Interviewer: A loop phenylalanine, touched by both antibody chains, stands out on this target, the molybdopterin synthase sulfur carrier subunit from Candidatus Bipolaricaulota.

The target reads: MKISVKLFGEFRAVVGADRLDLDLPEGTTCGEALRILAEREPVLGPLLFKEGRLREHLHVFVNGRNVAHLRGEATRLASGDAMTFFPPISGG

The starting Fv reads: VH: QVQLQQSGTELKKPGASVKISCKATGYTFTGYSIEWIKQRPGHGLEWIGEILPKYGNTNYNENFKGKATFTANTSSNTVYMQLSSLTSEDSAVYYCARSVGDIGLDYWGQGTLVTVSA VL: DIVMTQSQKFMSTSVGDRVSVTCKASQNIFYLLAWYQEKPGQSPKTLIYSGSSRASGVPDRFTGSASGTDFTLTITNVQSEDLAEYFCQQILFAPYTFGGGTKLEIK

Here is the predicted structure of the unmutated complex.
């Protein structure tokens, strides 16, 4: 299955692209997808994970929905899904 | 100096197609998405879609799937948008613009006027 | 799709005044909003990005602010060259939709 990933700020800067497509096994979760992404783009690893855990300050979205309101990292992906993640920046 | 230079004004009949070019200079062409924007009087700005030349991947607004097709030629630093099966609703100014993540669209082309009339 | 609503299509003001252009998102877009200025006969240009950051060369009389899903572009000490149409755009989720625009007229 194929999903798209939108990259912002530092994530875009270190990868050199603002979007990526990932080819994933059927039934892949968003947590598994983030780990596959970090294997493909190793510079993202330290930015996404600390001590094997997804960094607490990141918001992760699938099709515009925050995964914290779904099944978290266990949220299953489907072909054509759009995933994005970014750190919160306080307004103003 | 970043610059996006678009092809010139197009006058077309209904049912024809048109291909608009957007030539990029002054930056690393393959590293930034190019987005396409439609502007009709009284309808504001509509996002058509985007292409990232580095991988050739595209993303279309559902409203423009089957209408618009993007391609890129990395040897000429040029992206193209083809509009098919033209109708009067396709008469507009079309912009290409460079996308920079959380900045949005930082450089815009000069626009290309497309007029569709019998 | 995320709907961006600019409830004021036209606004009229005078040189030296303060004016606020508003934009409402149909859902949380965090800080991922840009403001564009389109002067007559010119291509749009970026004024404000990330909700409140001024683009290079933009005077400090232009400020962006947000409260929840309500975003405001404020122009203080309005100048005659501020005659333009102002658009917001959300840049979080495709399709990256625009507000309907607000035309600012200077008396």

With each chain numbered sequentially, how do they meet?

Designer: Every structure and binding verdict here comes from computation, not experiment. That residue is the target's Phe8, contacted by VH Asp102 and VL Leu32. The VL loops also cover the target's His59, Phe61 and Phe86, while the VH loops meet its Asp18, Arg19 and Leu20.

Interviewer: With VH Gly31→Asp/VL Phe30→His, is predicted binding tightened or loosened?

Designer: Greatly loosened, with no reliable pose. VL Phe30 rests against the target's His59, Phe61 and Phe86, which may suit polar histidine poorly. VH Gly31 skims the target's Gly16 and Ala17, near acidic Asp18. Either swap could be responsible.

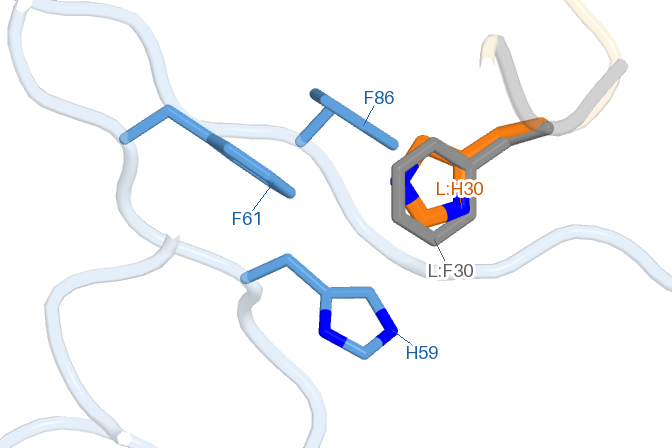
VL Phe30→His, overlaid on the earlier pose, by His59, Phe61 and Phe86, with old side chains gray, new orange and target residues blue. The close-ups each come from a single predicted structure, whose polar contacts are dashed; the text counts only contacts that most of the models share.

Interviewer: Does VL Leu32→Ile weaken or strengthen the modelled grip?

Designer: Neither, it is essentially unchanged. Both side chains contact the target's Phe8 and Phe86, so moving the branch seems tolerated. We keep leucine.

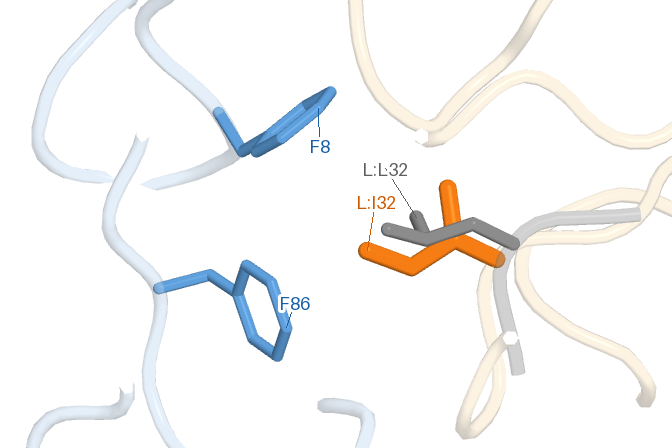
VL Leu32→Ile beside the target's Phe8 and Phe86.

Interviewer: Would VH Gly101→Tyr be a gain or a loss?

Designer: A large predicted loss, and the complex becomes uncertain. This CDR-H3 glycine grazes the target's Leu7, Phe8 and Arg12. A ring probably lacks room there, or the loop needs glycine's flexibility.

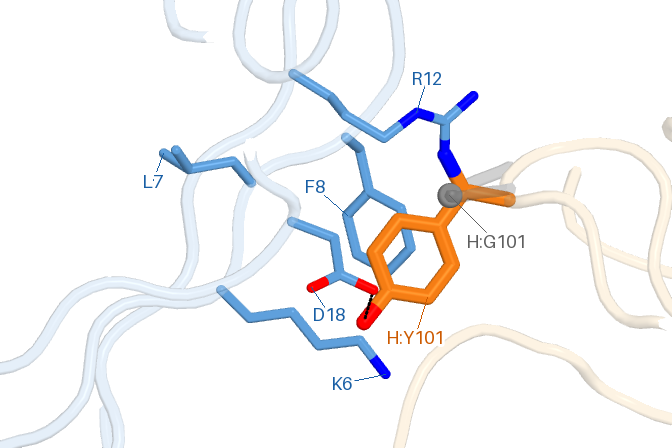
VH Gly101→Tyr near the target's Leu7, Phe8, Arg12 and Asp18.

Interviewer: Is computed binding lower or higher after VH Tyr55→Phe/VH Asp102→Trp?

Designer: Far lower, without a dependable pose. VH Tyr55, against the target's Leu20, loses its hydroxyl, while VH Asp102, against Phe8, trades charge for bulk. Crowding is plausible, but neither swap is isolated.

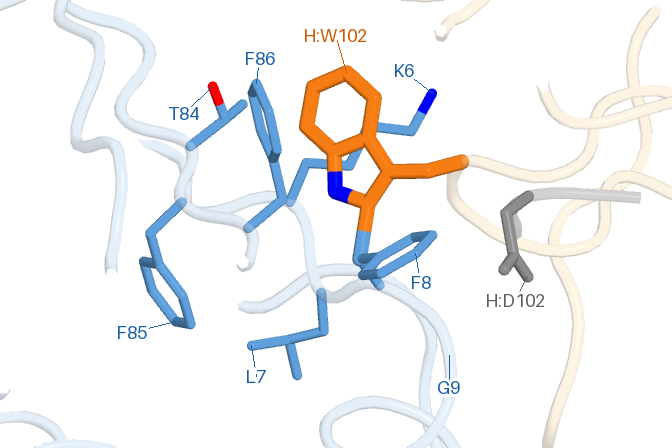
VH Asp102→Trp near the target's Lys6, Phe8, Gly9 and Phe86.

Interviewer: Does the VH Gly31→Lys/VH Asn57→Arg mutant bind less well than the working design?

Designer: No, it is predicted to bind better, and becomes the working design. VH Asn57 has a backbone hydrogen bond with the target's Arg19; arginine instead forms a salt bridge to Asp21, despite Arg19's positive charge nearby. VH Lys31 only brushes the target's Gly16 and Asp18.

The surroundings shift too. VH Gly101 gains a backbone hydrogen bond to the target's Asp18, and VH Asp102 a salt bridge to Arg12. VH Ser33 loses its bond to Asp18, and VH Glu50 and Tyr55 lose packing against Arg19 and Leu20. Better charge pairing may explain the gain, which belongs to the swaps jointly.

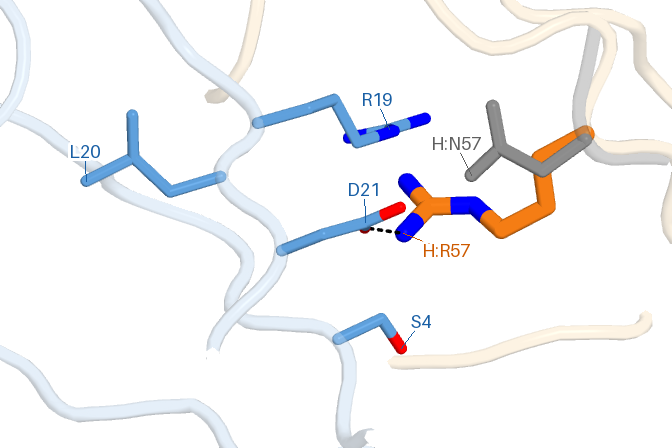
VH Asn57→Arg near the target's Ser4, Arg19 and Asp21, with the old binder overlaid on the new pose.

Interviewer: Does VL Tyr31→Glu/VL Ile91→Leu strengthen binding?

Designer: No, predicted binding gets weaker. VL Tyr31 lightly touches the target's Phe8, Gly9, Phe86 and Pro87; glutamate lies against Ile89 instead, as VL Phe30 now does. VL Leu91 lacks isoleucine's backbone hydrogen bond to the target's Lys6. Losing that bond, or placing charge on a greasy surface, could be the cost.

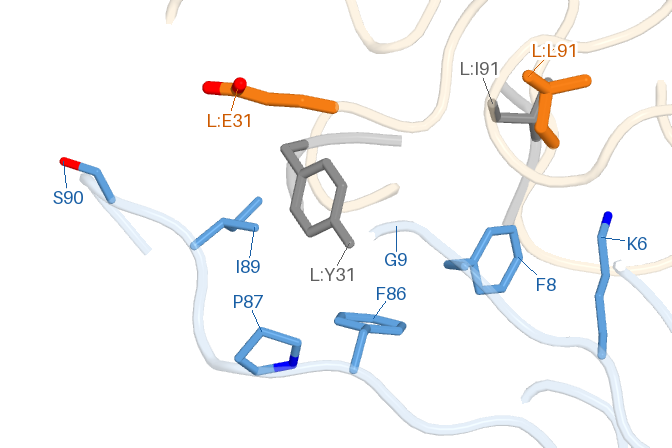
VL Tyr31→Glu/VL Ile91→Leu near the target's Lys6, Phe8, Phe86 and Ile89.

Interviewer: With VH Gly101→Glu/VL Tyr31→Ser, does binding tighten or loosen?

Designer: It loosens sharply in the prediction, leaving no trustworthy pose. Glutamate puts an acid where VH Gly101 bonds to the target's acidic Asp18, and serine removes the ring near its Phe86 and Pro87. Either could hurt.

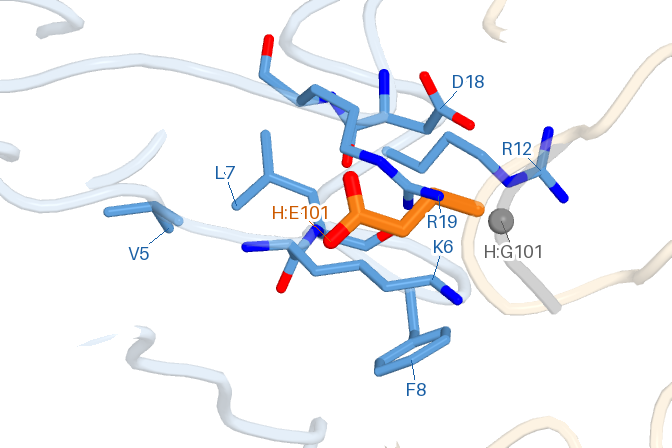
VH Gly101→Glu, overlaid on the earlier pose, near the target's Phe8, Arg12 and Asp18.

Interviewer: Does VH Leu52→Pro/VH Ile103→Met weaken or strengthen the grip?

Designer: Weakens it badly in the model, with no settled placement. VH Leu52 leans on the target's Arg19, and VH Ile103 grazes Arg12. Proline might distort CDR-H2, though methionine cannot be cleared.

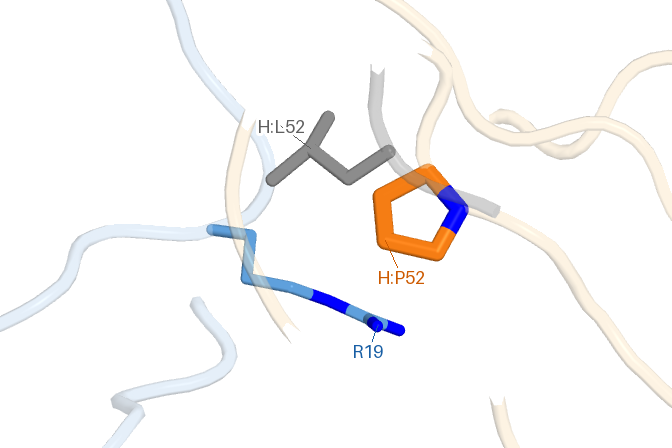
VH Leu52→Pro beside the target's Arg19.

Interviewer: Would VL Phe30→Ile/VL Ser53→Asp be a gain or a loss?

Designer: A heavy computed loss, and the pose is unresolved. Isoleucine stays hydrophobic but offers no flat ring to the target's His59, Phe61 and Phe86. Aspartate adds charge where VL Ser53 skims the target's terminal Gly92, which may also matter.

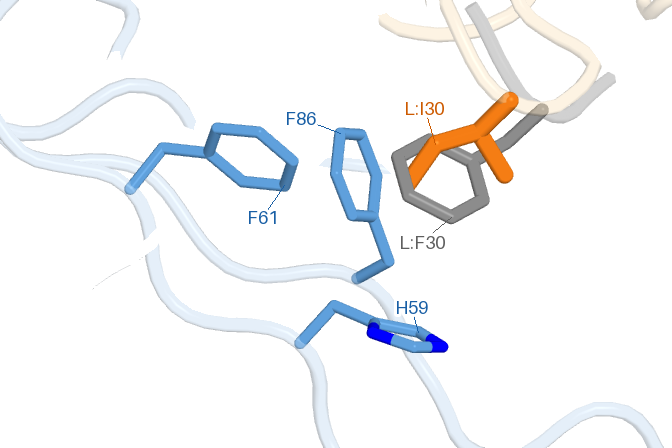
VL Phe30→Ile beside the target's His59, Phe61 and Phe86.

Interviewer: Is binding lower or higher after VL Gln27→Thr/VL Phe30→Asn?

Designer: Much lower by prediction, with no credible complex. VL Gln27 only brushes the target's Gly64, so I suspect small, polar asparagine facing the aromatic patch, though this mutant cannot separate them.

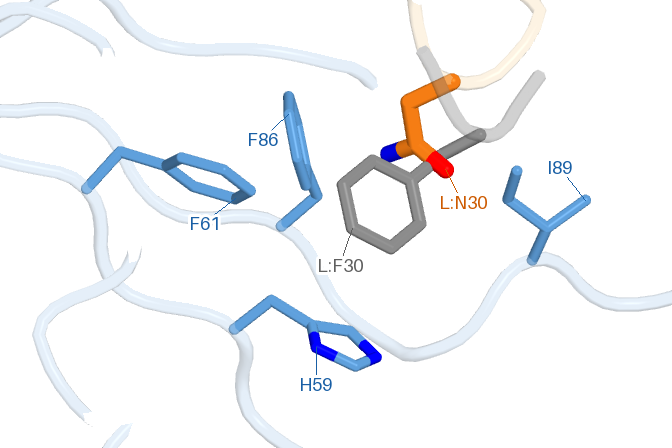
VL Phe30→Asn near the target's His59, Phe61, Phe86 and Ile89.

Interviewer: Does the VL Phe30→Tyr/VL Leu32→Met mutant bind less well than the working design?

Designer: No, it is expected to bind better, so both swaps stay. Tyrosine keeps the ring contacts, adds a hydrogen bond to the target's His59 and reaches Pro88. Methionine meets the target's Phe8 and Phe86, as leucine does. VL Tyr31 gains contact with Pro88 and a hydrogen bond to Pro87's backbone. The new hydroxyl is an appealing explanation, but methionine may contribute.

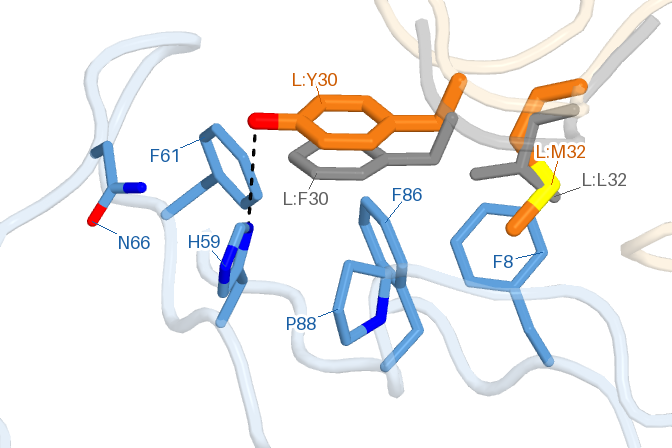
VL Phe30→Tyr/VL Leu32→Met near the target's Phe8, His59, Phe61, Phe86 and Pro88.

Interviewer: Does VL Ile91→Val strengthen binding?

Designer: Yes, it strengthens predicted binding, and valine is carried forward. The backbone hydrogen bond to the target's Lys6 persists with a slightly smaller side chain, so the contacts do not explain the gain.

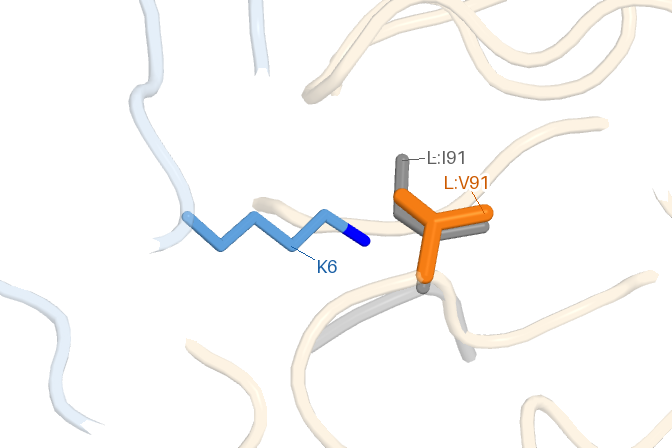
VL Ile91→Val beside the target's Lys6.

Interviewer: With VH Tyr55→Trp/VH Gly101→Pro, is binding tightened or loosened?

Designer: Severely loosened, by the look of the prediction, which finds no convincing pose. Tryptophan enlarges the ring against the target's Asp21. Proline restricts the backbone and removes its amide hydrogen where VH Gly101 bonds to Asp18. Either may be disruptive.

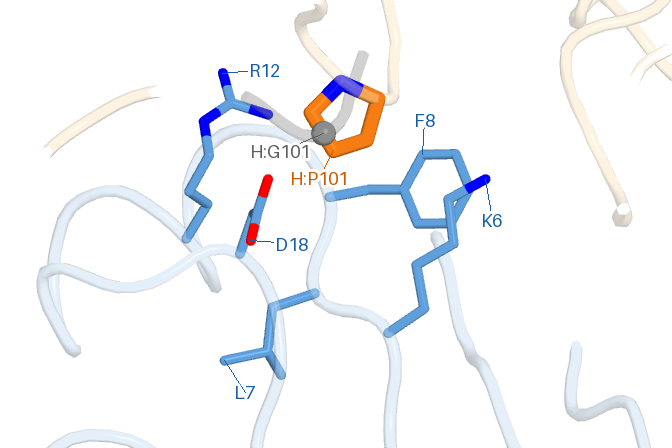
VH Gly101→Pro near the target's Leu7, Phe8, Arg12 and Asp18.

Interviewer: Does VL Tyr30→Met weaken or strengthen the grip?

Designer: Weakens it drastically in the model, leaving the pose in doubt. Methionine has neither the hydroxyl that bonds to the target's His59 nor the ring that covers Phe61, Phe86 and Pro88. As a lone swap, it suggests hydrophobicity is not enough here.

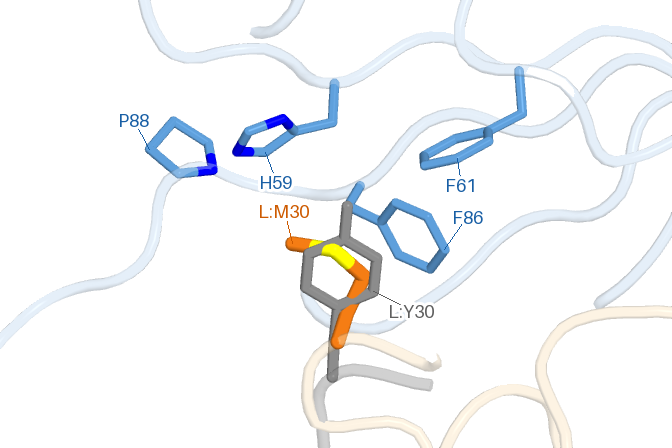
VL Tyr30→Met near the target's His59, Phe61, Phe86 and Pro88.

Interviewer: Would VH Leu52→Val/VL Gly51→Ala be a gain or a loss?

Designer: A predicted gain, and both are kept. Valine still rests on the target's Arg19, while neither VL Gly51 nor alanine makes lasting target contact. VH Tyr55 regains the target's Leu20 and hydrogen-bonds to Asp21's backbone. Shorter valine may let CDR-H2 settle closer, or alanine may help indirectly.

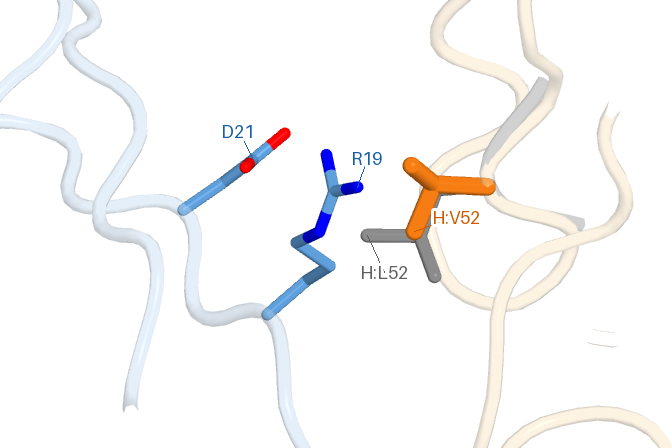
VH Leu52→Val near the target's Arg19 and Asp21.

Interviewer: Which design is best overall?

Designer: That last mutant, predicted to bind far better than the start, with a confidently modelled interface. It carries VH Gly31→Lys/Leu52→Val/Asn57→Arg and VL Phe30→Tyr/Leu32→Met/Gly51→Ala/Ile91→Val.

Its sequence is: VH: QVQLQQSGTELKKPGASVKISCKATGYTFTKYSIEWIKQRPGHGLEWIGEIVPKYGRTNYNENFKGKATFTANTSSNTVYMQLSSLTSEDSAVYYCARSVGDIGLDYWGQGTLVTVSA VL: DIVMTQSQKFMSTSVGDRVSVTCKASQNIYYMLAWYQEKPGQSPKTLIYSASSRASGVPDRFTGSASGTDFTLTITNVQSEDLAEYFCQQVLFAPYTFGGGTKLEIK

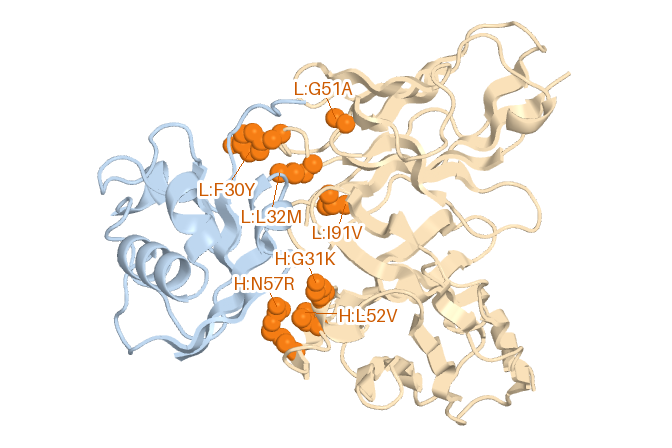
The final complex, target pale blue and binder pale orange, with side chains changed from the start as orange spheres.

Interviewer: What does this target want from a binder?

Designer: The predictions favor hydrophobic cover for its aromatic patch: Tyr or Phe at VL 30 against His59, Phe61 and Phe86, tyrosine at VL 31 along Pro87 to Ile89, and a nonpolar chain at VL 32 against Phe8. Valine suits VL 91, whose backbone bonds to the target's Lys6.

They also favor complementary charges: VH Arg57 for the target's Asp21, VH Glu35 and Glu50 for Arg19, and VH Asp102 for Arg12, with compact VH Val52 and aromatic VH Tyr55 along the strand.

The clearest things to avoid are replacing VH Gly101 with something bulky and losing the ring at VL 30. Proline in the VH loops and an acid at VL 31 also look unfavorable, though those appear only alongside other swaps.